The binder covers a surface made of loops on a PAAR domain-containing protein from Cyanobacteriota. Exposed nonpolar side chains lie there among stretches of accessible backbone and a few charged groups.

The target sequence is: MTKPAARVADEVAHILPPVLTGTFGSPDVLIGGRPAWRGISAAQLAQLIEAIKEATKEIKKAELASELAEGSSAAPAAKANEKKVKAGQAKKLADLIKSFMPADIHMCIMILPPPAHGPGVVVGSNSVFINGQPACRVGDEILESNVKANIPPINNRITKGCETVFIGD

The starting design is a 74-residue minibinder: QKIDELLEKAREIAKEEPFFALAVKLDKDSTLYANVDSAERKLLIFVRKGDKEPRPAIVNLDATAEEVLKALAQ

In silico complex, binder last:
């Protein structure tokens, strides 16, 4: 069964944000006048999940060190190191995401206070590719991650797409 | 005003975050979304208003609110 193709700004089930947004979509494939959204492979997804787990582990270690140093003369140094660790892990994740190019990443809105969940990735078509990455369609699942692993996953998916372009699996 | 606030926030956050998204309500029925690529210093912007077809545009992170409005109007 074919399904409407997904692009930047297409509707998703998640309310923050309710649209596919984050990365900019395909620079050269437009579907209905908007950049096509590109998913990641199963291998890329597994790689990203492992990297997020490792980053979370390093960040929690630094946070614990800051907590233990509270009220002591070491507190400022521990807090500075926590900030350095967070920046370093963000860079490692950004570098990994860049290595998945040209896949697209769905990002939560950063307005008040920052959401607890991290980047979302779309698992798309098994047979249709855009810039070497799976094409995305209505109904495709968006797998969101976060640094607080105890928050239940929100079942997010693409809910509306281009009504004139259909992509099978 | 609202767009100026979003742009100032985007520039502040871009100092620490490589990729992020912001939104601001423009009025009762419409929301401006901005995807920010800090390394390229670009925003992908669009307005969501009811069931109207969104028309994404790309502006520089240093764009003025006037430039943003002009980009959204096309």

The binder's first strand forms a backbone hydrogen bond with target M110. Its second and third strands lie across the target segment from P17 to F24, and salt bridges reach target E11 and R34. All structures and changes in binding described here come from computation, not from measurement. Each variant is compared with the parent sequence, the best design up to that point.

## Isoleucine at position 44

Replacing L with I at position 44 is predicted to impair binding severely. In the parent sequence, L44 extends from the third strand to rest against target F24. With isoleucine, the complex cannot be modelled reliably. The two residues have the same volume, so shape is the likely cause: isoleucine branches closer to the backbone.

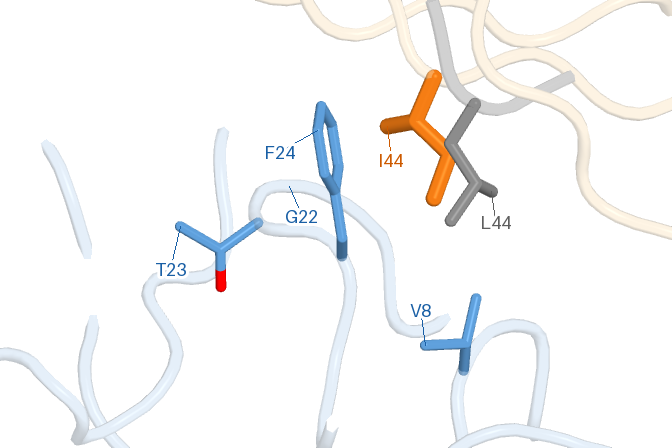
L to I at binder position 44 near target V8, G22, T23 and F24, with the old side chain gray, the new one orange and target residues blue. The close-ups each come from a single predicted structure, whose polar contacts are dashed; only those that persist from model to model count as bonds in the text.

## Glycine at position 46

The replacement of F with G at position 46 ranks far lower. The ring of F46, also on the third strand, covers target A9, V19 and T21, and without it no dependable binding arrangement emerges. Glycine probably leaves this patch uncovered and may also loosen the strand.

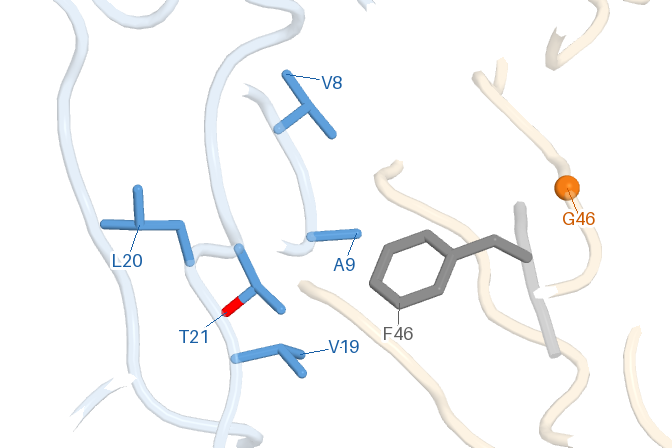
F to G at binder position 46, beside target V8, A9, V19, L20 and T21.

## Phenylalanine at position 44

Changing L to F at position 44 is computed to be unfavorable. The ring retains the contact with target F24 and reaches V8 and P35 as well. Elsewhere, binder F19 gains target T23 and binder R48 gains target V19, while binder E17 loses target M110. The broader contact brings no predicted benefit, perhaps because the rigid ring fits awkwardly.

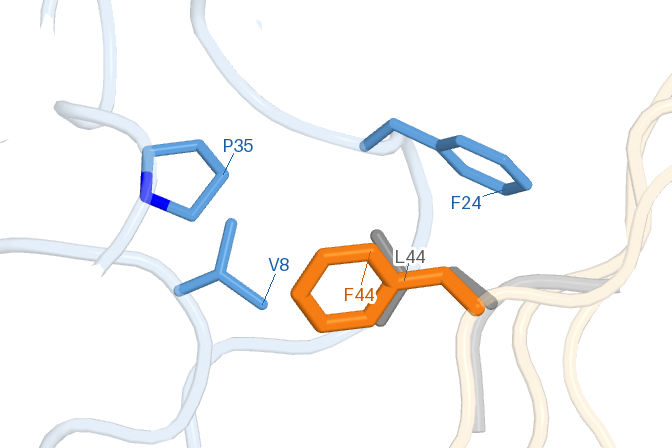
L to F at binder position 44, with target V8, F24 and P35.

## Alanine at 17 and arginine at 35

This variant combines E to A at position 17 with N to R at position 35, and is expected to hurt binding greatly. In the parent sequence, loop residue E17 touches target M110. N35, on the second strand, hydrogen bonds to target T21 and the G22 backbone and lies against F24. The variant yields no trustworthy complex. Arginine may be too long for this site, but the two effects cannot be separated.

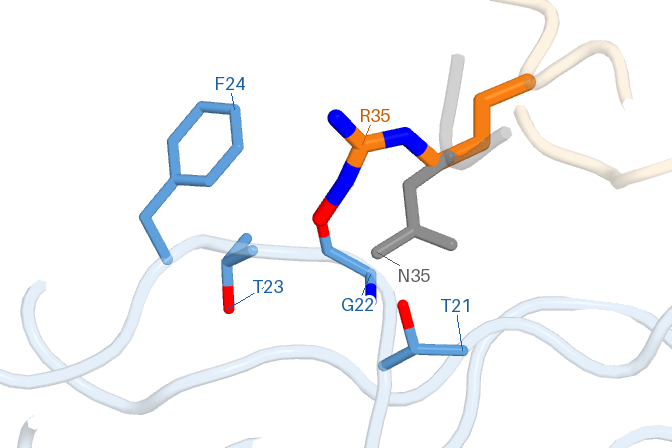
N to R at binder position 35, near target T21, G22, T23 and F24.

## Proline at 21 and glutamate at 35

Together, A to P at position 21 and N to E at position 35 rank much lower. Binder A21 supplies the backbone hydrogen bond with target M110, and proline both lacks an amide hydrogen and distorts strands. Glutamate cannot donate hydrogen bonds as N35 can. Either replacement could explain why the binder's placement becomes uncertain.

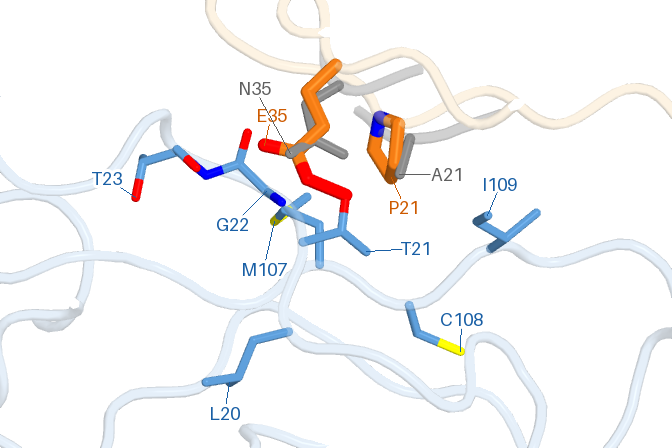
A to P at binder position 21 and N to E at 35, with target L20 to T23 and M107 to I109.

## Alanine at position 40

Replacing E with A at position 40 is predicted to improve binding. Neither side chain at this loop position touches the target consistently, although binder N35 gains a hydrogen bond to the backbone of target T23. The benefit appears indirect, possibly arising from a change in the loop's shape or charge. A40 joins the parent sequence.

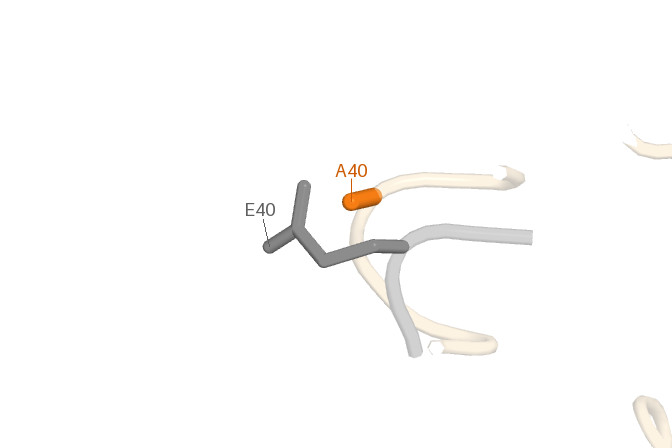
E to A at binder position 40, with no target residue close enough to be drawn.

## Histidine at position 35

On its own, N to H at position 35 is computed to be strongly unfavorable. Histidine keeps hydrogen bonds to the backbone of target G22 and T23 and still touches F24, but it loses T21. Binder L44 newly touches target V8. Since every variant that replaces N35 so far fares badly, the site appears to suit a compact amide.

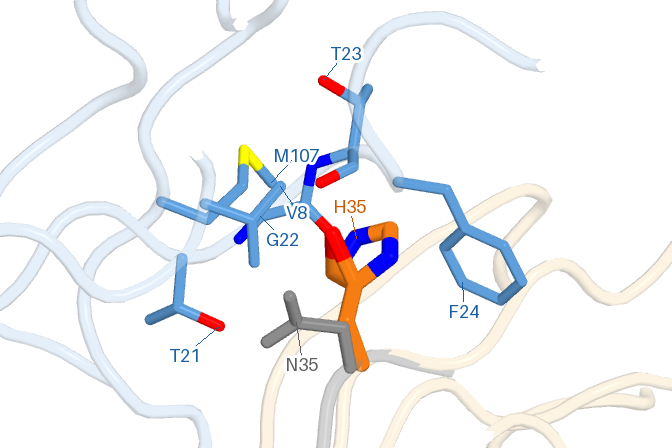
N to H at binder position 35, among target V8, T21 to F24 and M107.

## Valine at 9 and phenylalanine at 33

The pairing of K to V at position 9 and Y to F at position 33 is expected to hurt binding. K9, in the first helix, only grazes target I111, and valine makes no lasting contact. On the second strand, F33 meets target V19 and I109 just as Y33 does. These small differences neither explain the loss nor show which replacement causes it.

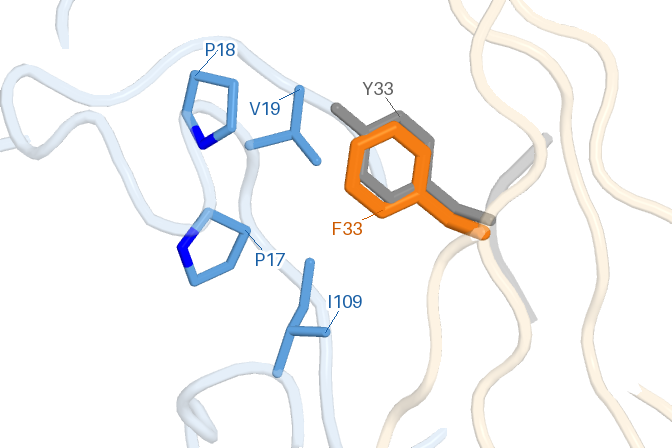
Y to F at binder position 33, facing target P17, P18, V19 and I109.

## Phenylalanine at 44 with A40 present

Made in the parent sequence that now carries A40, L to F at position 44 ranks far lower. Leucine still rests against target F24, whereas the phenylalanine variant has no well-defined bound position. The direction agrees with the earlier result, strengthening the inference that a ring fits poorly here.

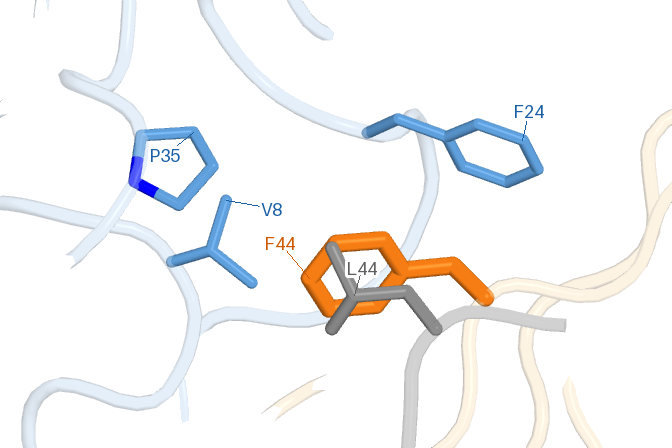
L to F at binder position 44, shown against target V8, F24 and P35.

## Valine at position 54

Exchanging P for V at position 54 is predicted to impair binding. This loop proline lies against target A9 and R34. Valine keeps A9 but trades the packing against R34 for a backbone hydrogen bond, while binder L22 gains target M110. Proline may hold the loop in a useful shape, an advantage the new contacts do not offset.

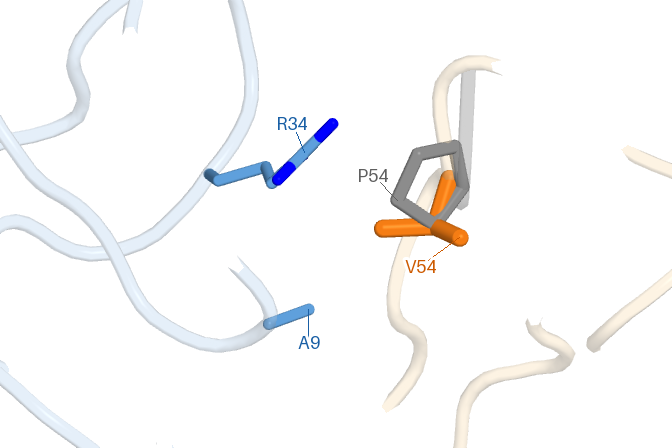
P to V at binder position 54, next to target A9 and R34.

## Alanine at position 44

Shortening L to A at position 44 is expected to hurt considerably. The complex again cannot be placed with any certainty. A methyl group is probably too short to reach target F24 as leucine does, so reducing bulk here serves no better than adding it.

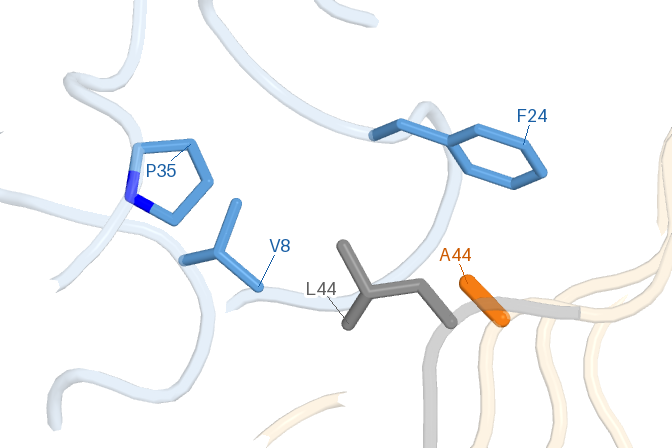
L to A at binder position 44, near target V8, F24 and P35.

## Isoleucine at 19 and alanine at 72

A variant with F to I at position 19 and L to A at position 72 ranks higher. On the first strand, F19 touches target T23 in the parent sequence, and I19 keeps that contact while adding target M101. Position 72, in the second helix, has no persistent target contact in either form. The nonpolar contact with methionine is a plausible source of the gain, but neither replacement is tested alone. Both are carried forward.

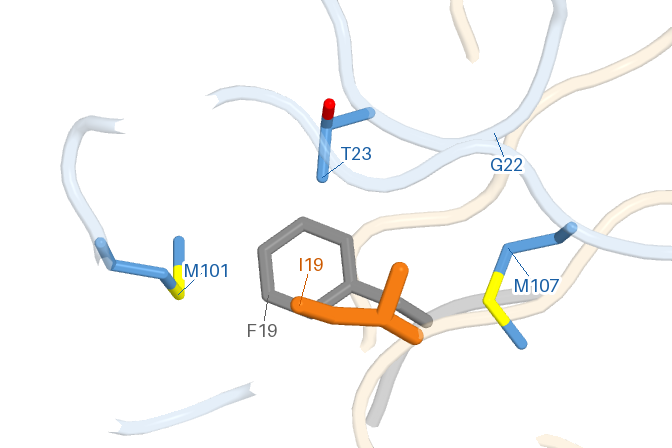
F to I at binder position 19, with target G22, T23, M101 and M107.

## Lysine at position 48

Replacing R with K at position 48 is predicted to leave binding essentially unchanged. Both third-strand side chains form a salt bridge with target E11 and touch V19, though lysine gives up P18. A positive charge on a long side chain seems sufficient. The parent sequence retains R48.

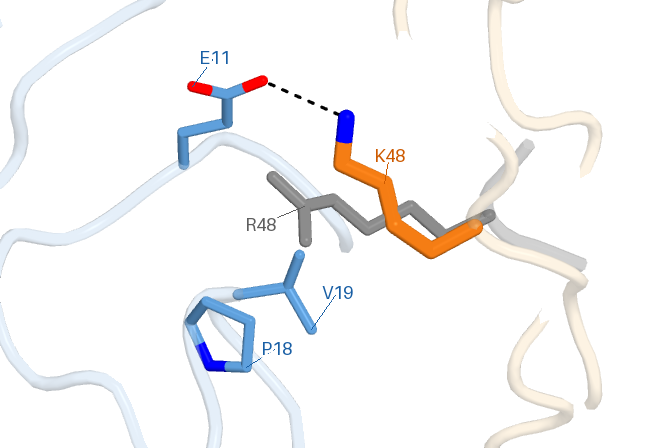
R to K at binder position 48, beside target E11, P18 and V19.

## Glutamine at position 44

Changing L to Q at position 44 is computed to be favorable. Glutamine preserves the packing against target F24 and adds a hydrogen bond to that residue's backbone. Binder Y33 gains contact with target T21, while binder N35 loses its hydrogen bond to T21.

Like leucine, glutamine is of medium length, has no ring and is unbranched at its first side-chain carbon, a combination that isoleucine, phenylalanine and alanine all lack. It probably fits the same space while offering an amide to the target backbone. Q44 enters the parent sequence.

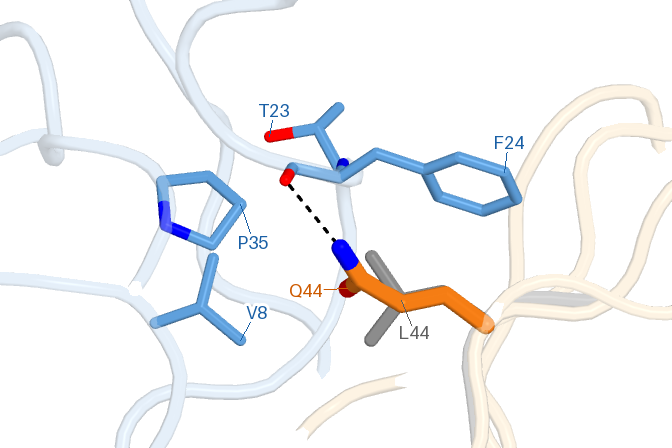
L to Q at binder position 44, with target V8, T23, F24 and P35.

## Tryptophan at 33 and isoleucine at 54

Combining Y to W at position 33 with P to I at position 54 is predicted to impair binding. Tryptophan adds target P17 and P18 to the tyrosine's contacts, and isoleucine touches target A9 and R34 as proline does. However, binder A23 loses target I109, binder F46 loses target V8, and the salt bridge from binder E53 to target R34 disappears. The larger side chains may shift the binder. The valine result makes the loss of proline a suspect, without clearing tryptophan.

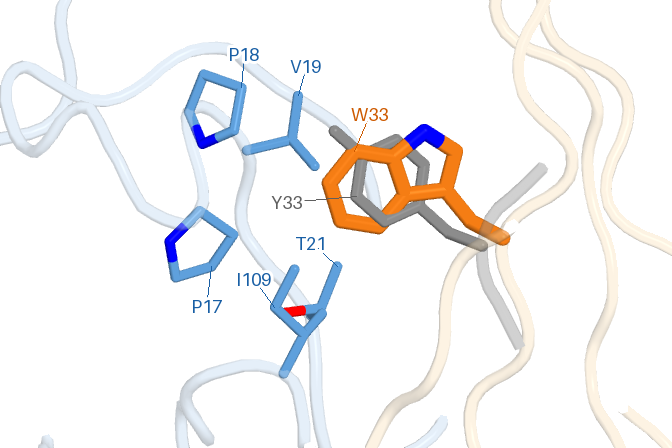
Y to W at binder position 33, over target P17, P18, V19, T21 and I109.

## Phenylalanine at position 43

The replacement of L with F at position 43 ranks much lower. Both side chains make only glancing contact with target F24. Binder N35 recovers its hydrogen bond to target T21, and binder Y33 loses touch with T21, which hardly explains so large a drop. Because neighboring strand residues point in opposite directions, the ring may crowd the binder's own core.

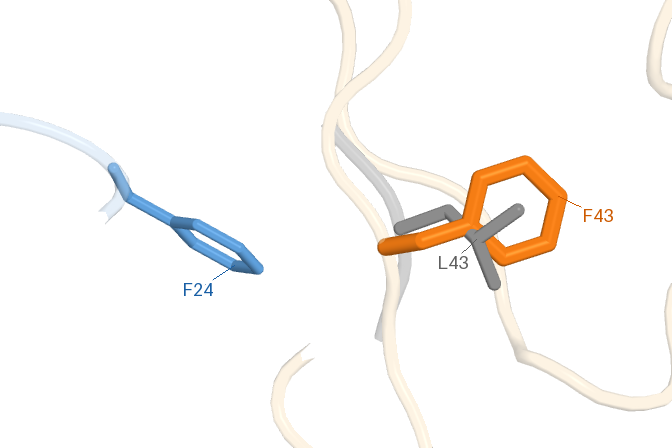
L to F at binder position 43, shown with target F24.

## Phenylalanine at position 33

Made alone, Y to F at position 33 is computed to be about neutral. Either ring contacts target V19, T21 and I109, although binder L22 loses target M110 in the variant. The hydroxyl therefore seems dispensable. This points toward K to V at position 9 as the cause of the earlier paired loss, though the parent sequence has changed since then. Y33 stays.

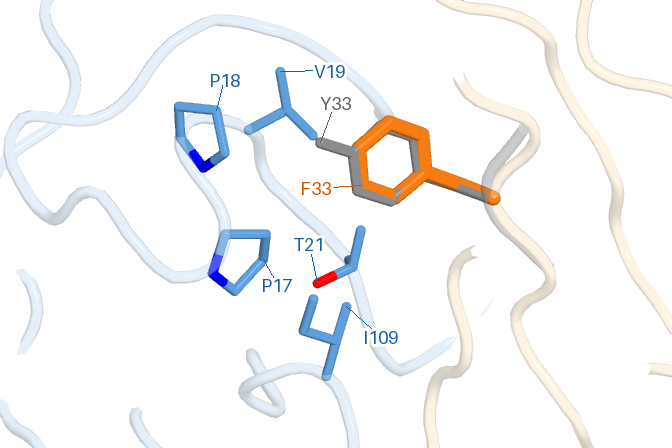
Y to F at binder position 33, alongside target P17, P18, V19, T21 and I109.

## The resulting design

The best design carries F to I at position 19, E to A at 40, L to Q at 44 and L to A at 72. It ranks far higher than the starting design, and its interface is predicted with confidence.

Its sequence is: QKIDELLEKAREIAKEEPIFALAVKLDKDSTLYANVDSAARKLQIFVRKGDKEPRPAIVNLDATAEEVLKAAAQ

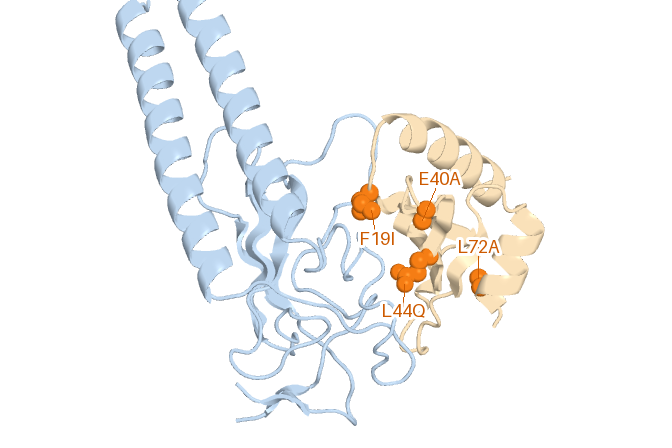
The final complex, with the target pale blue, the binder pale orange and the side chains that differ from the start as orange spheres.

## What the target asks of a binder

The predictions favor a closely fitted sheet over the target's loops. Binder positions 35 and 44 do best with amides that combine packing against target F24 with hydrogen bonds to the backbone: asparagine at 35 and glutamine at 44. Binder D37, K42 and I58 also surround F24. The phenylalanine at 46 covers target V8, A9, V19 and T21, and either tyrosine or phenylalanine at 33 covers V19, T21 and I109.

At the edges, the models favor a positive side chain at binder position 48 for target E11, and proline at 54 beside target R34, which pairs with binder E53. The first strand keeps its backbone hydrogen bond from A21 to target M110, with nonpolar I13, F20 and L22 around that methionine. Isoleucine at 19 reaches target M101, though its benefit is seen only alongside A72. Alanine is preferred to glutamate at 40, away from the interface.

The predictions argue against larger side chains at 35, a ring at 43, glycine at 46, and isoleucine, phenylalanine or alanine at 44. Proline at 21 and branched replacements at 54 also warrant caution. On this surface, added contact is expected to help only when the side chain also fits the space available.